Q: The target is a GAF domain-containing protein from Nocardia wallacei: MSNTMHPEGSPDSHPELCGVCLRLAAAVCDTVPGQPMVGIASIEGGILYAAVASSHRAHLLEEVQLVHLRSPGHDVAAHRRPVLVADLALESQWDAAYRDEMLMLGVRSLYCHPLIPDTDTDTDIEGVVTLYAEHPGTFPVCTGDRLAPFLSTAAGTLHRIHAHRPRQDDWSPLHSIGGGIAF

The starting design is a 67-residue minibinder: MEEKRLKVAIERLKKFMKRLAKDYGMEDEADEYLEAFESSGPEDYEERYKLILKFWRIVIALYVKEN

Co-folded model of the target and the binder:
């Protein structure tokens, strides 16, 4: 777990979400080789931000995904459908800088999944989980099905966090990413 | 298209670069760059975003070197 890279900047990060991230990372490592890394991004006010990651490196990978305008995480948030990338070295559909940076950081494959609570069919997307791997072809097409209970728990956890913290505008997208939008 | 998205992306990059610089003992270098960026950077948000991405590449390269 990478505590030093949390994007919240607040000392009251949610311990339950950290636990969910670690359990998800463990589950992923039990089902696929290569010790994939996990990042959980939260959607707040229509903006993605990196909420928790399984390591310092995983947190950096989340930030790379989110700083570019076109990336798998943004696609999943917009379309509410998973994205599976078998080999980033062969992809051309997102920003070239995103792809090059991910490759420089050693990532060859990824799986990105929308976090939508199971309690209701019309609930808003709460976030996005991304799994990162150093080897191409790490994630089978059934990855989402295999991880369904962990993904459901992550979605529920974010839903509760969002429901209990709407008045903490200082962890809104502006404050979570440094505020200062006005230049 | 999205002056809001560009503003968010720029601020995200600034915050993250400062955090990484602190972790690696390079706060002075990051502060110097960000001061120049604020005072001399383009007014157009798309051009500002492209400029700060160049610095971001340096940060990524340093991370790779440290690993």
């Amino acid at each position: 777990m990478s505590n030093t890279m949390h994007p919240e900047g607040s000392p009251d990060s949610h311990p339950e979400l950290c636990g969910v991230c670690l359990r998800l990372a463990a589950a992923v490592c039990d089902t696929v080789p290569g010790q994939p890394m996990v990042g959980i991004a939260s959607i707040e006010g229509g903006i993605l931000y990196a909420a928790v990651a399984s390591s310092h490196r995983a947190h950096l990978l989340e930030e790379v995904q989110l700083v570019h305008l076109r990336s798998p995480g943004h696609d999943v948030a917009a379309h509410r459908r998973p994205v599976l990338v078998a080999d980033l070295a062969l992809e051309s559909q997102w920003d070239a800088a995103y792809r090059d940076e991910m490759l420089m950081l050693g990532v060859r494959s990824l799986y990105c999944h929308p976090l939508i609570p199971d309690t209701d069919t019309d609930t808003d997307i709460e976030g996005v989980v991304t799994l990162y791997a150093e080897h191409p072809g790490t994630f089978p097409v059934c990855t989402g099905d295999r991880l369904a209970p962990f993904l459901s728990t992550a979605a529920g956890t974010l839903h509760r966090i969002h429901a209990h913290r709407p008045r903490q505008d200082d962890w809104s997208p502006l404050h979570s990413i440094g505020g200062g939008i006005a230049f | 298209m999205e002056e809001k998205r560009l503003k968010v992306a720029i601020e995200r990059l600034k915050k993250f670069m400062k955090r990484l610089a602190k972790d690696y003992g390079m706060e002075d270098e990051a502060d110097e760059y960000l001061e120049a960026f604020e005072s001399s950077g383009p007014e157009d948000y798309e051009e500002r975003y492209k400029l700060i991405l160049k610095f971001w590449r340096i940060v990524i390269a340093l991370y790779v070197k440290e690993n």

How does it sit?

A: Every structure and outcome here is a computed prediction, not a measurement. The binder leans on its first and third helices. From the first, V8, L13 and F16 rest against target I47, V67 and L60/E63 respectively, while R5 and R12 hydrogen-bond to target backbone. From the third, Y49 bonds to the backbone of target V67, L53 meets target H68, W56 covers target V64 and V67, and Y63 and V64 reach target L105.

Q: In which direction does R48K push predicted binding?

A: Nowhere; it stays put. Binder position 48, in the third helix, has no lasting target contact with either positively charged side chain. The starting design remains the running best.

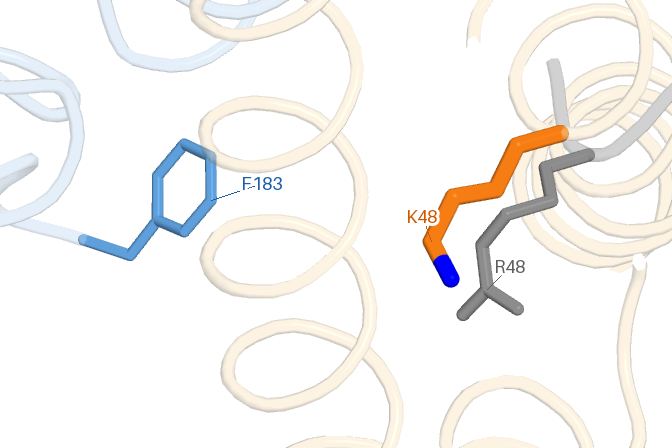
R48K near target F183, with the old side chain gray, the new one orange and target residues blue. Here and below, any dashes link polar atoms that lie close in one sampled model; some don't hold up in repeat predictions, and the text doesn't count them.

Q: Does the Y24H+Y45F mutant show enhanced predicted affinity over the running best?

A: No, comparable. These binder positions, in the first and third helices, stay clear of the interface before and after. Neither edit is kept.

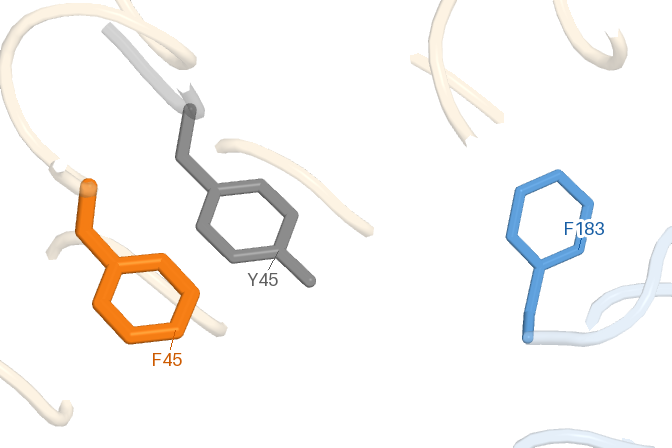
Y45F, with target F183.

Q: Is the target predicted to be bound less tightly after L13K+R19V?

A: Yes, far less tightly, and no reliable pose emerges. Binder L13 lies against target V67, whereas R19 has no stable contact. A charge on that nonpolar spot is the likelier culprit, though the edits come together.

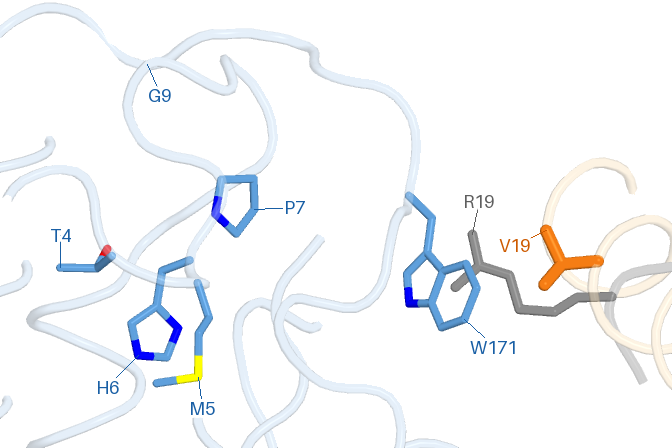
R19V, with target T4, M5, H6, P7, G9 and W171.

Q: I'm deciding whether to order D23S+Y24W. Is it expected to bind better or worse than the running best?

A: Neither, it's about the same. Both positions lie late in the binder's first helix, and neither old nor new side chains engage the target consistently. The pair is dropped.

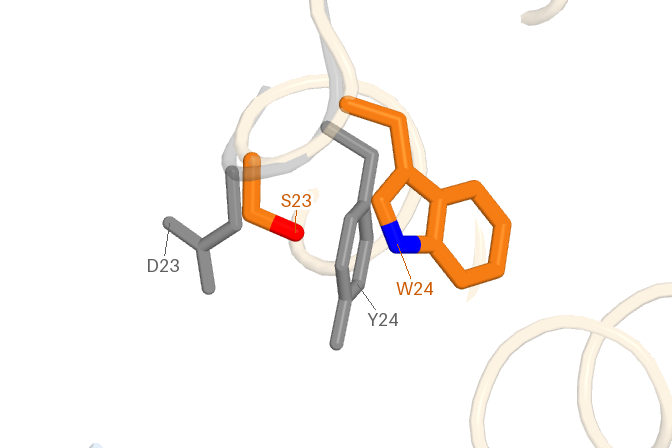
D23S+Y24W, with the old binder overlaid on the new pose and no target residue near enough to draw.

Q: Would Y24F+W56L likely compromise the binder's hold?

A: Unlikely; the hold is predicted to tighten, and this becomes the running best. Binder position 24 still makes no contact. Binder W56 covers target V64 and V67 and hydrogen-bonds to target E101, while leucine only grazes V67 and E101. The pose shifts: binder F16 gains target V64, and binder R5 loses its bond to the backbone of target L69. The smaller side chain may let the helices settle differently, but neither edit is isolated.

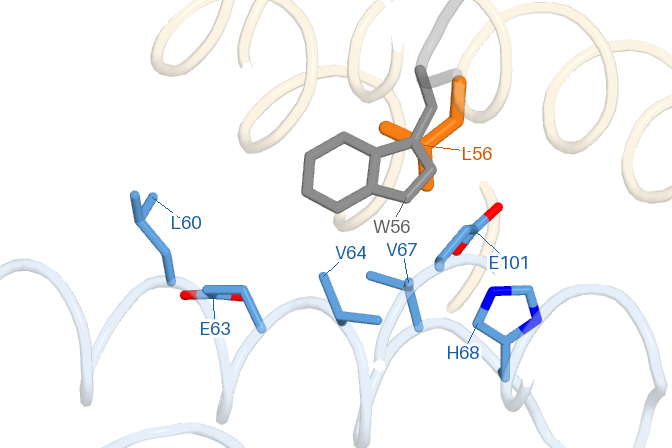
W56L, with target L60, E63, V64, V67, H68 and E101.

Q: Which way does F16L+V64G move predicted binding?

A: It stays about level, though the pose is different. Binder F16 touches target L60, E63 and V64; leucine touches H59 and L60 instead. Glycine gives up binder V64's contact with target M104. The contacts don't explain why this costs so little, and the edits are not kept.

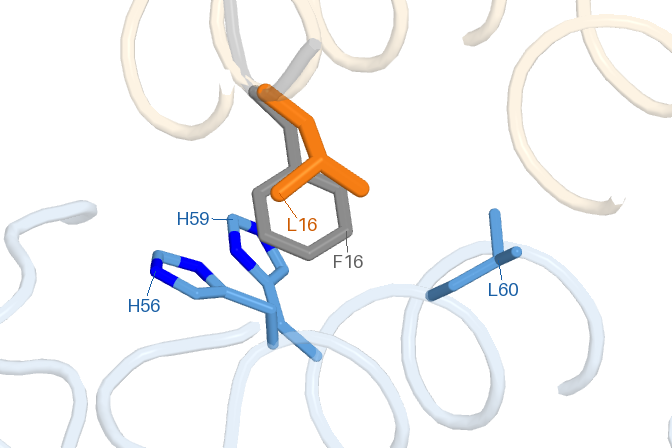
F16L, with the old binder overlaid on the new pose, beside target H56, H59 and L60.

Q: Does K15R enhance computed affinity over the running best?

A: No, it is comparable. Neither lysine nor arginine at this first-helix position holds on to the target. Binder V8 picks up target W171, to no evident benefit, and the running best stands.

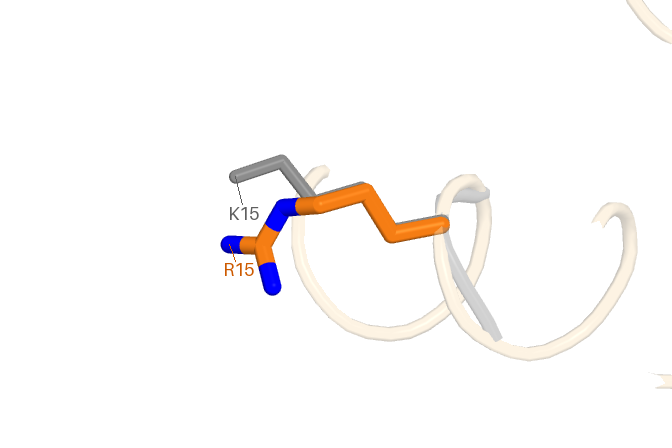
K15R, with the old binder overlaid on the new pose and no target residue within drawing range.

Q: Will the modelled complex be less tight after R5H+L13R?

A: Yes, much less, with no trustworthy pose. Binder R5 only brushes target G46, L69 and H74, but L13 sits on target V67. As with lysine, a positive charge at binder position 13 accompanies a collapse, suggesting that it needs to stay nonpolar, although both mutants carry another edit.

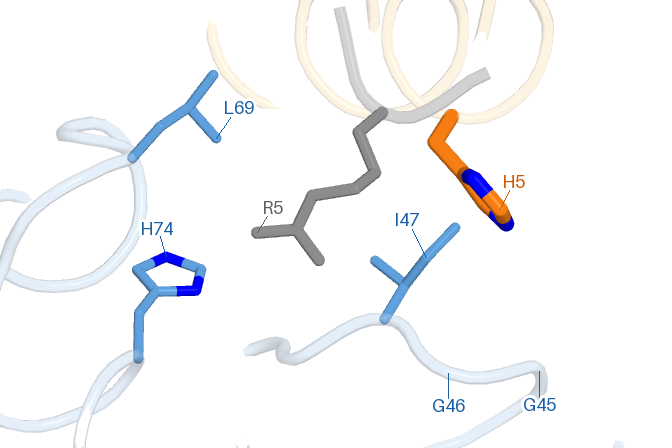
R5H, with the mutant overlaid on the earlier pose, beside target G45, G46, I47, L69 and H74.

Q: Suppose I order K4H+Y49L. Should I expect better or worse binding?

A: Far worse; predicted binding drops and the pose becomes uncertain. Binder K4 rests on target I47. Binder Y49 lies against target L69 and hydrogen-bonds to the backbone of target V67 and L69. Leucine has no hydroxyl to make such bonds, which plausibly explains the loss, though K4H may contribute.

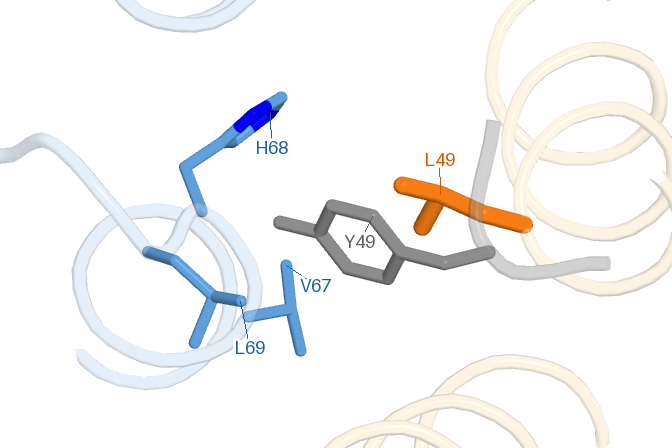
Y49L, with the mutant overlaid on the earlier pose, beside target V67, H68 and L69.

Q: Is M1Y+L53Y likely to compromise the hold?

A: Yes, the prediction is a severe loss, without a dependable pose. Binder M1, at the chain's tip, has no regular contact, while L53 nestles against target H68. Tyrosine may be too bulky there, but it is not tested alone.

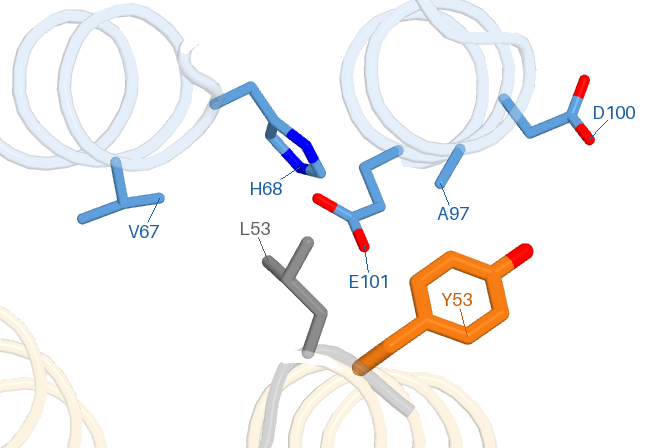
L53Y, with the mutant overlaid on the earlier pose, beside target V67, H68, A97, D100 and E101.

Q: In which direction does L53V+I60V push computed binding?

A: Neither up nor down, so the running best stays. Binder V53 keeps the contact with target H68. Binder I60 meets target E101 and M104, and valine adds L60 and L105 as the pose shifts. Binder L56 gains target V64 and V67, but binder R12 loses its bond to target L48 and binder R57 its salt bridge with target D100. Gains and losses may cancel.

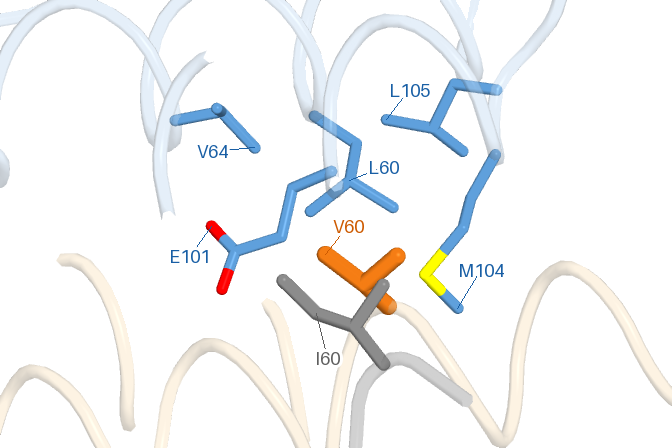
I60V, with target L60, V64, E101, M104 and L105.

Q: Does L56F+I60V show enhanced predicted affinity?

A: No, diminished. Binder F56 presses on target V64, V67 and E101, where leucine hardly reaches, and binder V60 trades target M104 for L105. Binder R12 gains a salt bridge with target E63, but binder F16 loses target V64. The larger ring may crowd F16 out, or the valine may be responsible.

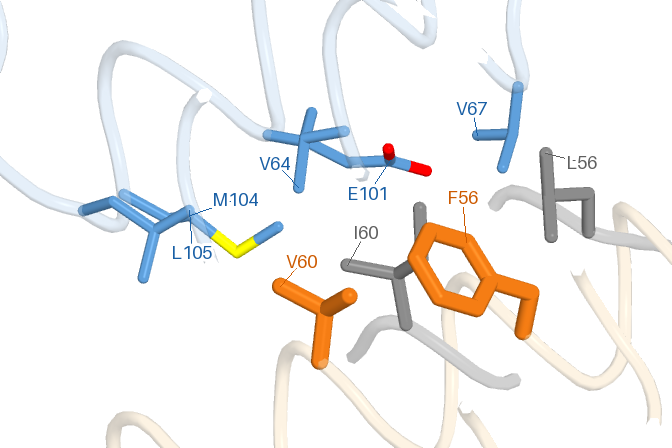
L56F+I60V, with target V64, V67, E101, M104 and L105.

Q: Is the target expected to be bound less tightly after R12Q?

A: No, more tightly, making this the running best. In the binder's first helix, R12 hydrogen-bonds to the backbone of target L48 and L66 and lies across target Y49, L66 and V67. Glutamine keeps only the L48 bond. Fewer contacts don't explain a gain; perhaps a shorter, neutral side chain is easier to bury beside these nonpolar residues.

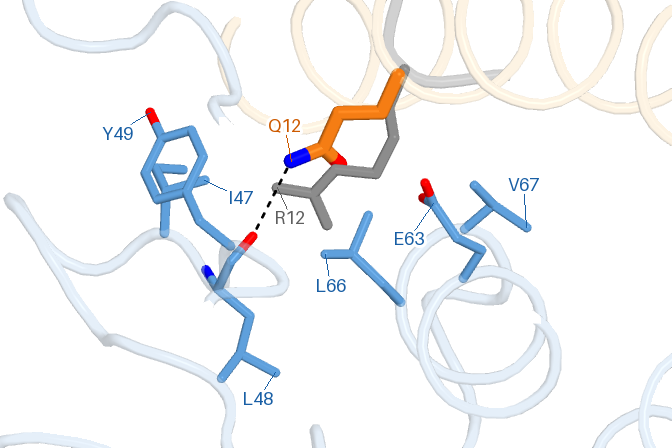
R12Q, with target I47, L48, Y49, E63, L66 and V67.

Q: If I order L6V+I52L, is it predicted to bind better or worse than the running best?

A: Better; predicted binding improves, and both edits carry forward. Binder position 6 just skims target L69 with either side chain, and position 52, in the third helix, stays off the target. The contacts offer no explanation, though packing within the binder could matter.

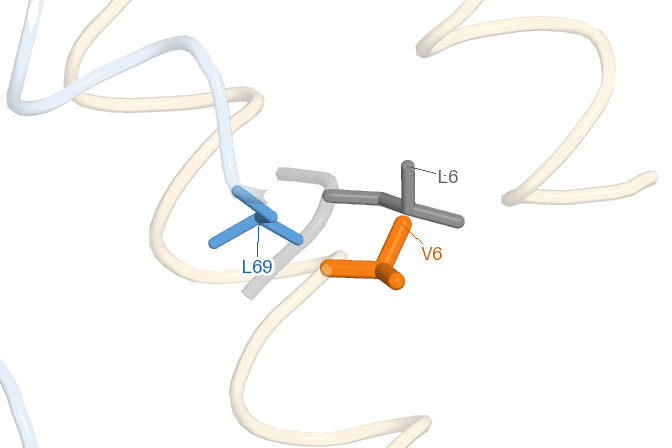
L6V, with target L69.

Q: Would R19K+I60V likely compromise the modelled hold?

A: Yes, badly. In the running best, binder R19 lies against target H59, hydrogen-bonds to it and forms a salt bridge with target E63. Lysine loses all of this and merely grazes target I181. Binder V60 swaps target E101 for M104, and binder D23 loses its bond to target H56, among other changes. Arginine's broad, forked tip may bridge H59 and E63 in a way lysine cannot.

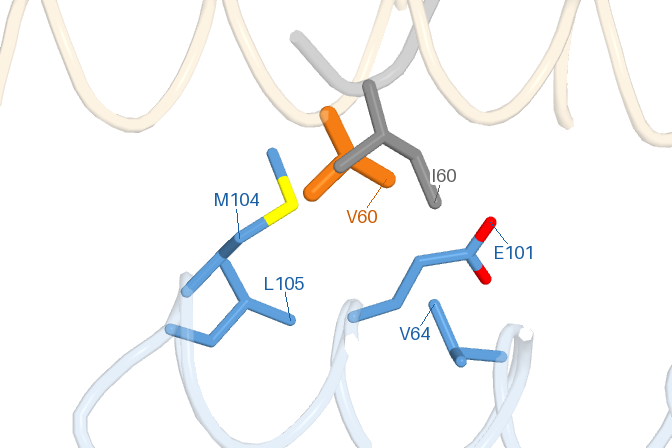
I60V, with target V64, E101, M104 and L105.

Q: Where does I60V alone push predicted binding?

A: Downward. Binder I60 sits on target E101 and L105; valine also touches L60 and M104, but the pose shifts. Despite new contacts from binder L20, F24 and L56, binder Q12 loses target L48 and L66, and binder A9 loses target L69. Isoleucine's extra carbon may help keep the binder seated, although valine is tolerated alongside L53V in an earlier design. The larger drop with R19K suggests that lysine does harm of its own.

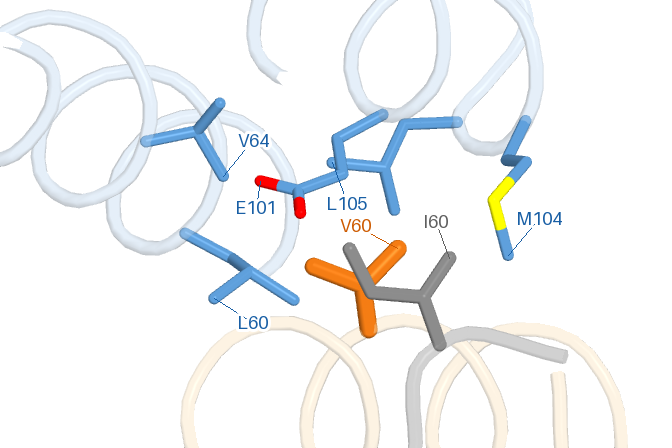
I60V on its own, with target L60, V64, E101, M104 and L105.

Q: Which design is best overall?

A: The one carrying L6V+R12Q+Y24F+I52L+W56L, predicted to bind far better than the start, with a confidently modelled interface: MEEKRVKVAIEQLKKFMKRLAKDFGMEDEADEYLEAFESSGPEDYEERYKLLLKFLRIVIALYVKEN

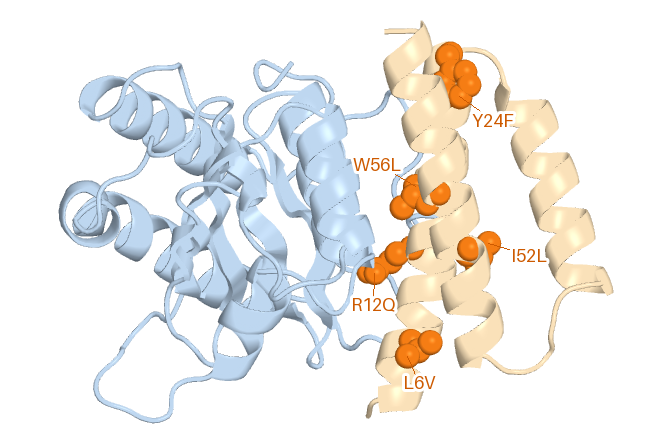
The final complex, with the target pale blue, the binder pale orange and side chains that differ from the start as orange spheres.

Q: What does this target want from a binder?

A: The predictions favor nonpolar side chains along its helical surface: binder L13 on target V67, F16 on target E63 and V64, L53 on target H68, and I60 and Y63 on target L105. Polar anchors surround these. Binder Y49 bonds to the backbone of target V67 and L69, Q12 to that of target L48, R19 engages target H59 and E63, and R57 pairs with target D100.

On the binder, they favor glutamine over arginine at 12 and isoleucine over valine at 60. On the weaker evidence of paired edits, they favor leucine at 56, arginine at 19 and tyrosine at 49, and argue against a positive charge at 13 or a bulky ring at 53. Extra contacts alone do not promise tighter predicted binding, especially when they come at the expense of those anchors.